Scientist: What surface does this nanobody cover on its target, a ribonuclease PIN domain-containing protein from the TACK group? Here are the sequences.

Target: MHNKRYRIIDTTALLMWHIPFDTDVINVTTDSVLKEIKKDELTKSIVDSYLEAKRIIVKKPKKEYIDRAYRLALETGDKIKMSDTDIEIVALALQLADEGSDVEVITDDYSIQNILQRMNINILSYFRKIKNIYNWVLVCEKCGKKYPNDYDKEYCEICGGRIIRKRKNL

Starting binder: EVQLVESGGGLVQPGGSLRLSCVGSGRSFSGAYYGWYRQAPGQEPEFLARIYVSEKTDYADSVKGRFTISRDLAKSTVYLQMDYLKPEDTAVYYCNAERIAWGLNAWGQGTQVTVSS

Folding the sequences together gives this model.
């Protein structure tokens, strides 16, 4: 017994999507999402209203799941496009799913969607939908040399050209 | 509803290796745990290994370091790599899929592993 259903809501979804009042689903977000939203006084008021009404709760993912989400983002090549906030959303989804909860994530962020679809976690998107799951590679825009996804420098070690992300041909 | 089919069992000498496969069919594997259990005649079933949604793994002490669980979601398949097999590993091996949120529990029919010279 602990059959909970969670709906994890990212920054954009929290601002753009009308969060349903529903006793069967726990709407949840992270501290990082709230911190981003509270930079603007208008959006702060809306979010405070949701919290006061208990229409959304806040959870912090455990470090073990943050580390796992980070490694997954590196493996898929999505990490360079993902903020710490995005990593926390993925981490929370993985944690709640491992704990036995039914989980869906509300997001239009393609990088979050790409990782979670690979892990068979349900995604709801109301503005955008990815058509395919992609892996990305790092390449020098000047000479074309390919780098592993954990390459952490901005410039090519051979010719000094900028490192860019390209879709892997599959 | 999920249906599971094990394969890869057989006769192996002590110290040998086997790889078991468990192919799933039916509804979504989303949110499911996958595990391996075994049962020798006259004994209670024994938990061996589990893989979670995140691919975090748990192992029973009796097989830790010798057995490795993994999965391939594109093929709807879960694997158990068994190394350094001993006669006491002789049993029928079962794979299991569980969706904890809905109390669903699916078992395969089992595959025999016999470790003997």
């Amino acid at each position: 017994m602990h059959n909970k259903r969670y709906r994890i809501i990212d920054t954009t979804a929290l601002l753009m999507w009308h969060i349903p009042f529903d006793t069967d689903v726990i709407n949840v977000t992270t501290d990082s999402v709230l911190k981003e939203i509270k930079k603007d006084e208008l959006t702060k008021s809306i979010v405070d209203s949701y919290l006061e009404a208990k229409r959304i709760i806040v959870k912090k993912p455990k470090k073990e799941y943050i580390d796992r989400a980070y490694r997954l983002a590196l493996e898929t090549g999505d990490k360079i496009k993902m903020s710490d906030t995005d990593i926390e959303i993925v981490a929370l989804a993985l944690q709640l799913a491992d704990e036995g909860s039914d989980v869906e994530v509300i997001t239009d962020d393609y990088s979050i969607q790409n990782i979670l679809q690979r892990m068979n976690i349900n995604i709801l998107s109301y503005f955008r939908k990815i058509k395919n799951i992609y892996n990305w590679v790092l390449v020098c825009e000047k000479c074309g040399k390919k780098y592993p996804n954990d390459y952490d420098k901005e410039y090519c070690e051979i010719c000094g050209g900028r490192i860019i992300r390209k879709r892997k041909n599959l | 509803e999920v249906q599971l089919v094990e394969s890869g069992g057989g006769l192996v000498q002590p110290g040998g290796s086997l790889r078991l496969s468990c192919v799933g069919s039916g509804r979504s594997f989303s949110g499911a745990y996958y595990g391996w259990y075994r049962q020798a005649p006259g004994q209670e079933p024994e938990f061996l290994a589990r893989i979670y949604v995140s691919e975090k793994t748990d192992y029973a002490d009796s097989v830790k370091g010798r057995f490795t669980i993994s999965r391939d979601l594109a093929k709807s398949t879960v694997y158990l790599q068994m190394d350094y097999l001993k006669p006491e590993d002789t049993a029928v091996y079962y794979c299991n899929a569980e969706r904890i949120a809905w109390g669903l529990n699916a078992w395969g029919q089992g595959t025999q592993v016999t470790v003997s010279s």

Colleague: It covers a helical patch of the target, including E64, Y65, L94, D98 and M119, and the loops around G100 and N120. Numbering runs sequentially along each chain, with no antibody scheme. All structures and binding effects here are computed, and none has been checked by experiment.

Scientist: With the starting binder as the reference, what does Y33I+I100K do?

Colleague: Predicted binding is improved, and this mutant becomes the reference. In CDR1, Y33 hydrogen-bonds to the backbone of target D98 and G100, whereas I33 only grazes D98. In CDR3, I100 rests against target G100, while K100 just brushes it and N3. Binder S30 also loses its bond to target N120, so the contacts don't explain the gain.

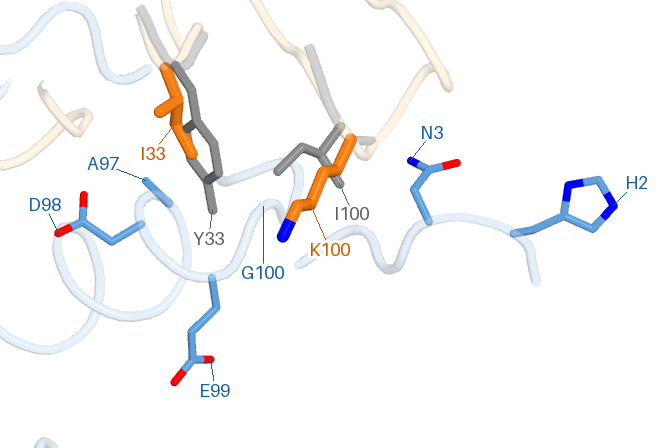
Y33I+I100K near target N3, D98 and G100, with old side chains gray, new ones orange and target residues blue. In every panel, a dashed line is a polar contact in that particular model; some don't hold up in repeat predictions, and the text doesn't count them.

Scientist: What about S30R+S54N?

Colleague: That brings a large predicted loss. Binder S30 lies against target N120, and S54, in CDR2, touches target L94 and hydrogen-bonds to R68 and D98. The mutant cannot be placed reliably, so its contacts are unknown and neither swap can be singled out.

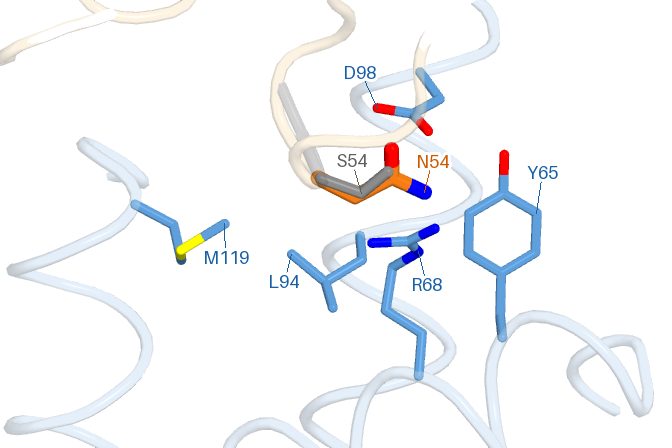
S54N overlaid on the reference pose, near target Y65, R68, L94 and D98.

Scientist: And Y52H?

Colleague: It ranks far worse. Binder Y52 leans on target D98, and with histidine no dependable binding arrangement emerges. A smaller, more polar ring may support this part of CDR2 poorly.

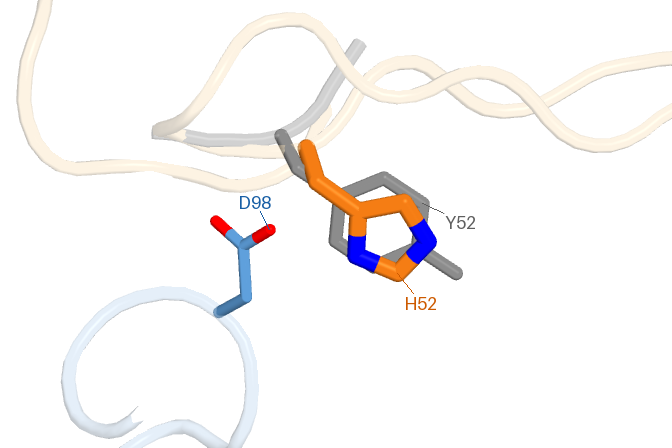
Y52H beside target D98.

Scientist: How does S54L+E55R fare?

Colleague: Predicted binding is sharply reduced, and the mutant's position is uncertain. Leucine lacks the hydroxyl that binder S54 offers target D98, while arginine reverses the charge of binder E55, which touches target M119. Either could contribute.

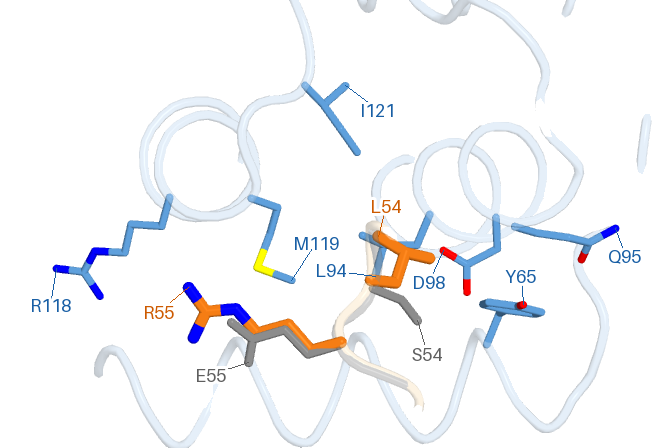
S54L+E55R overlaid on the reference pose, near target L94, D98 and M119.

Scientist: What happens with Y52F?

Colleague: It is predicted to be tolerated, and the reference stays. Phenylalanine meets target D98 as tyrosine does, suggesting that the six-membered ring matters more than the hydroxyl.

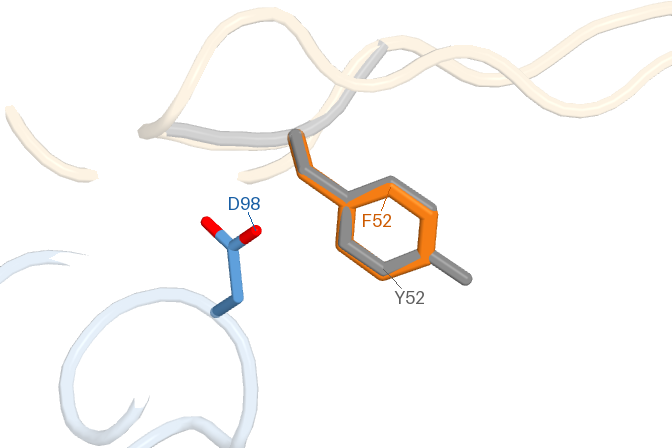
Y52F beside target D98, with the two binders superimposed.

Scientist: And G31W+A101V?

Colleague: This mutant ranks worse. Binder G31 skims target N120, but tryptophan finds no lasting partner. Binder A101 shares a backbone hydrogen bond with target G100 and touches D102; valine instead meets target N3. Its branching may displace the loop, though the two swaps aren't separated.

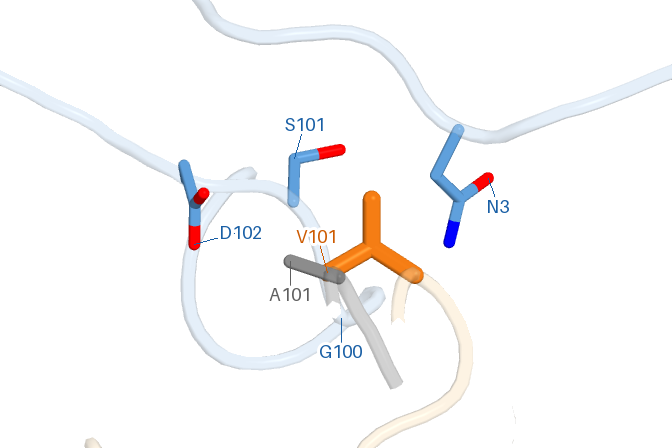
A101V near target N3, G100, S101 and D102.

Scientist: What does G31Q do?

Colleague: Predicted binding is essentially unchanged, so glycine stays. The glutamine hydrogen-bonds to target N122, and binder R99 gains a bond to the backbone of target S101. Such bonds may only repay the cost of displacing water.

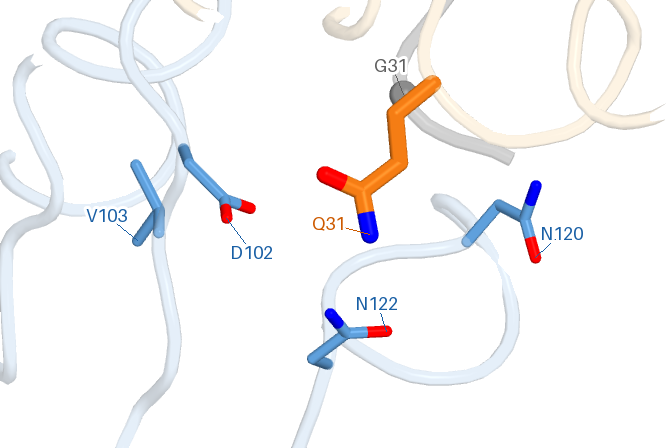
G31Q near target D102, N120 and N122.

Scientist: How about S30K+R99H?

Colleague: The pair is predicted to be advantageous and joins the reference. K30 keeps serine's contact with target N120 and reaches N122 for a hydrogen bond. H99 rests on target D102, replacing arginine's salt bridge, while binder W102 gains a hydrogen bond to that aspartate. Binder S54 and A101 add contacts with target Y65 and S101, respectively. Either swap, or both, could be responsible.

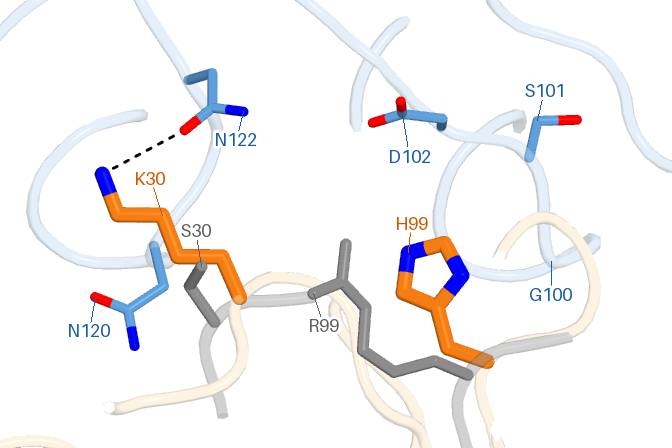
S30K+R99H near target D102, N120 and N122.

Scientist: And E55Q?

Colleague: It ranks about level and isn't kept. Both side chains touch target M119. Binder K56 gains packing against target E64 as binder S54 loses it against Y65. The negative charge seems dispensable in this setting.

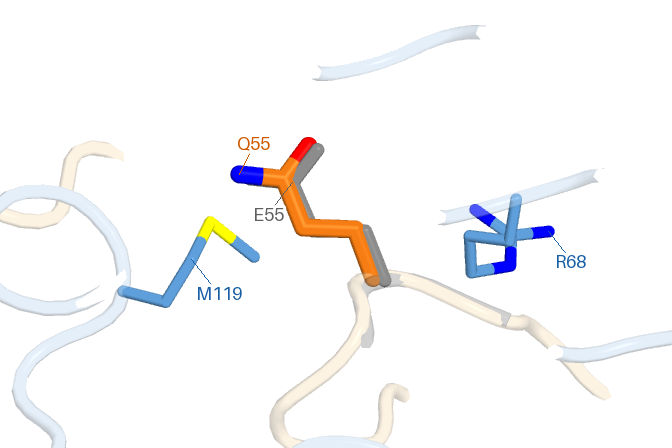
E55Q near target R68 and M119, with the two binders superimposed.

Scientist: What comes of V53I?

Colleague: Predicted binding is reduced. Binder V53 nestles against target A97 and I121. Isoleucine keeps A97 and the backbone bond to target D98 but loses I121. Binder K30 also loses its bond to target N122, and binder H99 and W102 lose their interactions with target D102. The extra carbon may shift a closely fitted interface.

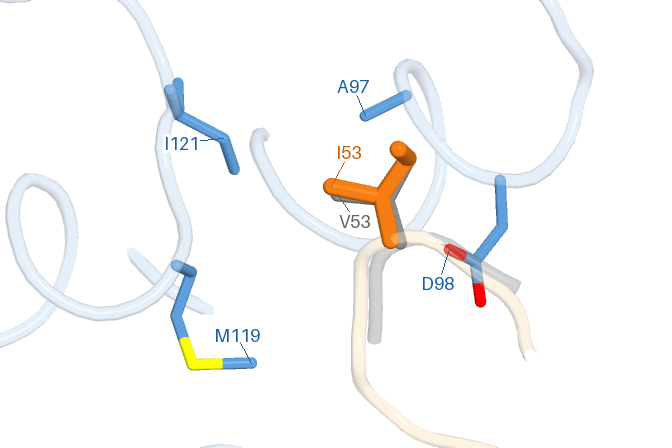
V53I near target A97, D98 and I121.

Scientist: What about S54A?

Colleague: It is predicted to be damaging. Alanine still touches target Y65 and L94, and its backbone bonds to D98 and now R68, but the side-chain hydrogen bond to D98 disappears. That points to serine's hydroxyl as a valuable partner for the carboxylate.

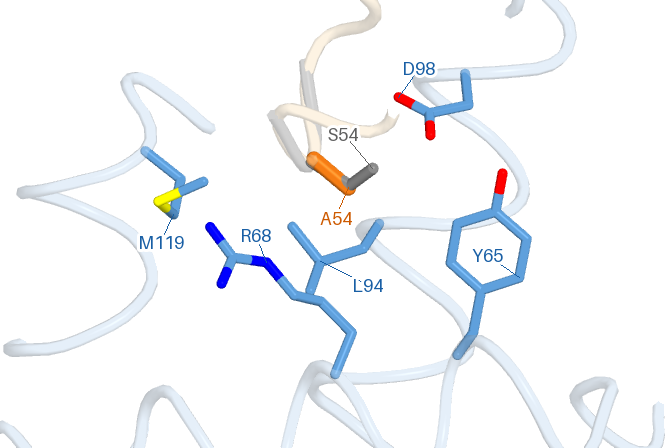
S54A near target Y65, R68, L94 and D98.

Scientist: And K56F?

Colleague: That gives a predicted gain and becomes the reference. Lysine forms a salt bridge with target E64 and touches R68; phenylalanine lies across E64, Y65 and R68. Target R68 also gains a salt bridge with binder E55 and a bond to the backbone of binder S54. The target's tyrosine and the carbon stretches of its charged neighbours plausibly make a good shelf for a ring.

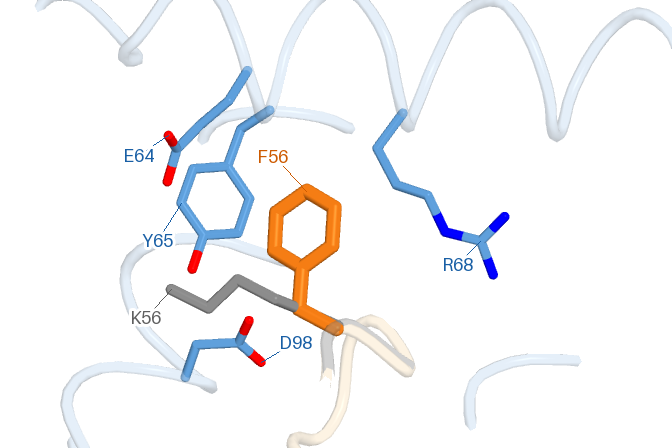
K56F near target E64, Y65 and R68.

Scientist: How does G31Q behave in this reference?

Colleague: Again it is predicted to be tolerated, and again it isn't carried forward. Glycine's faint contact with target N120 gives way to a hydrogen bond with the backbone of target V103. The changing partner suggests glutamine has no strongly preferred site.

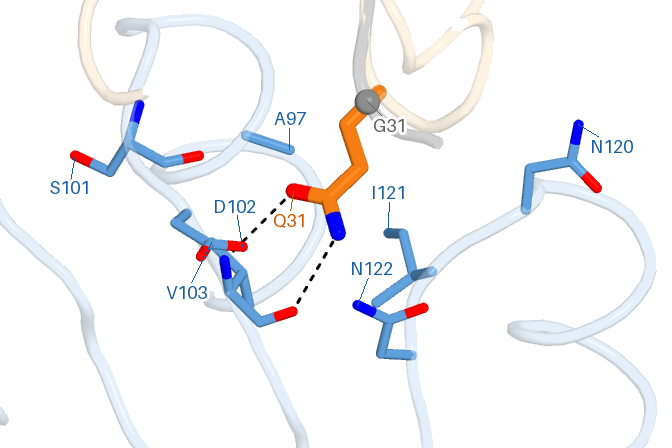
G31Q near target V103, N120 and N122.

Scientist: What about F56W+A101T?

Colleague: The predicted loss is large, with no trustworthy placement of the mutant. Both swaps enlarge contacting side chains, one against target E64, Y65 and R68, the other against the target's G100 loop. Crowding at either site is possible.

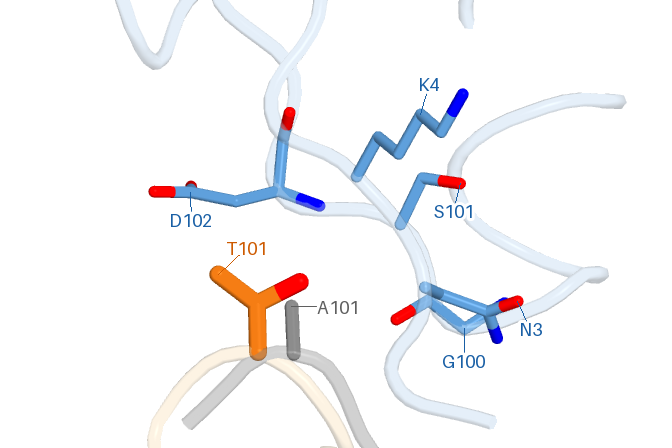
A101T overlaid on the reference pose, near target G100, S101 and D102.

Scientist: And A32I?

Colleague: It ranks better and enters the reference. Neither alanine nor isoleucine makes a persistent contact with the target, so direct contacts offer no explanation. Isoleucine might help shape CDR1 from within.

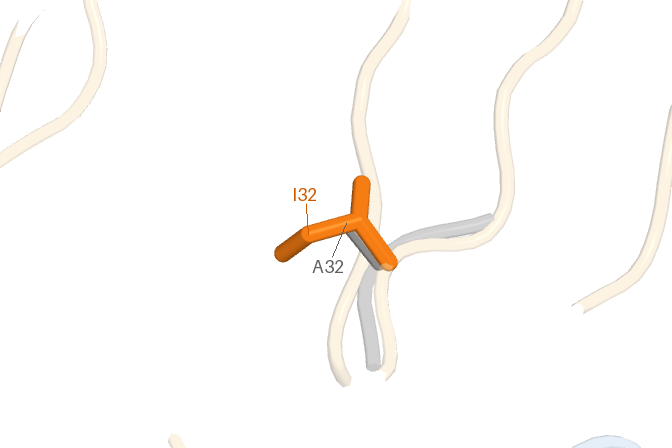
A32I with the two binders superimposed and no target residue close enough to draw.

Scientist: What does Y52M+A101L do?

Colleague: It is predicted to be severely damaging. M52 still touches target D98, though without a ring. L101 keeps target D102 and reaches N3 and R5, but loses S101 and the backbone bond to G100. Binder I33 and K100 also lose their packing against target D98 and G100, respectively. The blame can't be divided between the swaps.

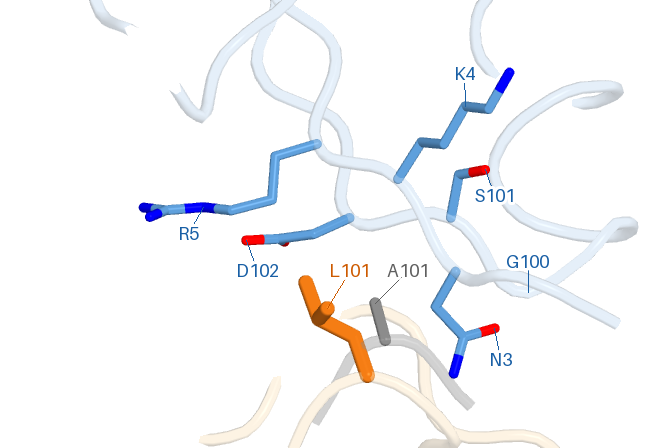
A101L near target N3, R5, G100 and D102.

Scientist: How about S54A+F56M?

Colleague: The mutant ranks worse. Methionine covers target E64, Y65 and R68 as phenylalanine does, while alanine again forfeits the side-chain bond to target D98. Since S54A alone gives a predicted loss, methionine need not be at fault.

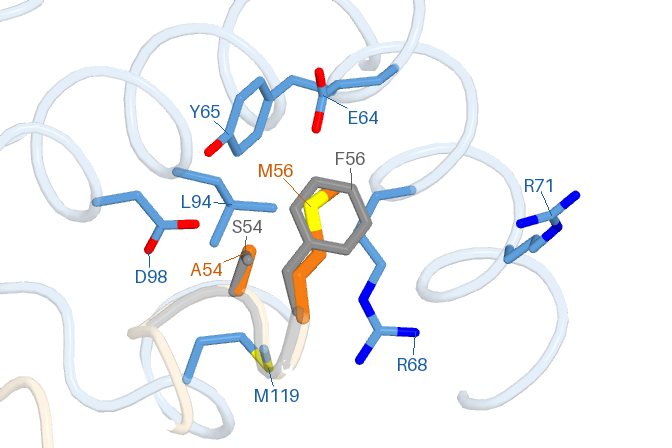
S54A+F56M near target E64, Y65, R68, L94 and D98.

Scientist: And G31D+A101G?

Colleague: Predicted binding is greatly reduced. In this reference, binder G31 shares a backbone hydrogen bond with target N120; aspartate loses it and brings a negative charge near target D102. Binder G101 keeps the backbone bond to target G100 but loses alanine's packing against S101 and D102. Repulsion and lost packing are both plausible causes.

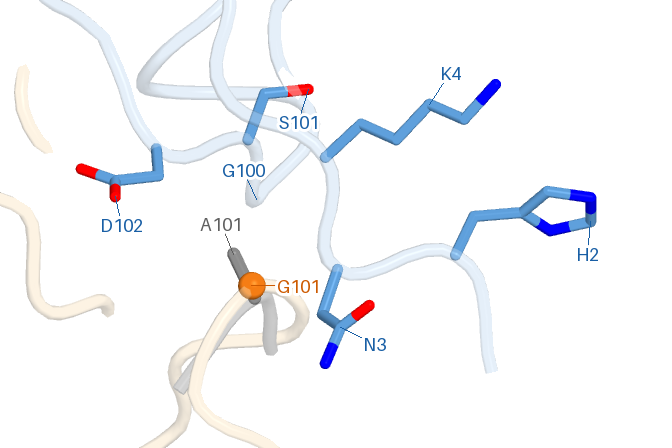
A101G near target G100, S101 and D102.

Scientist: Which design is best overall?

Colleague: The one carrying S30K+A32I+Y33I+K56F+R99H+I100K. It ranks far better than the start, and its interface is modelled with confidence.

Its sequence is: EVQLVESGGGLVQPGGSLRLSCVGSGRSFKGIIYGWYRQAPGQEPEFLARIYVSEFTDYADSVKGRFTISRDLAKSTVYLQMDYLKPEDTAVYYCNAEHKAWGLNAWGQGTQVTVSS

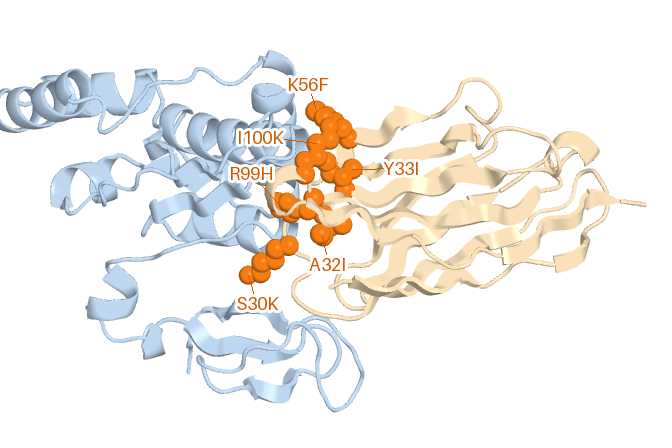
The whole final complex, with the target pale blue, the binder pale orange and side chains that differ from the start as orange spheres.

Scientist: So what does this target want from a binder?

Colleague: The predictions favor a CDR2 fitted closely around target D98: tyrosine or phenylalanine at binder position 52, valine at 53 against target A97 and I121, and serine at 54 to hydrogen-bond the carboxylate. At binder position 56, they prefer phenylalanine to lysine over target E64, Y65 and R68.

Along the target's loops, they favor binder A101 against target G100, S101 and D102, and accept glycine or glutamine at binder position 31. Binder K30 with H99, and I33 with K100, are supported only as pairs, while I32 appears to help indirectly.

They argue against histidine at binder position 52, isoleucine at 53 and alanine at 54. Less certainly, because the evidence comes from paired swaps, they also discourage larger residues at 54, tryptophan at 31 or 56, an acid near target D102, and replacing the binder's small alanine at 101.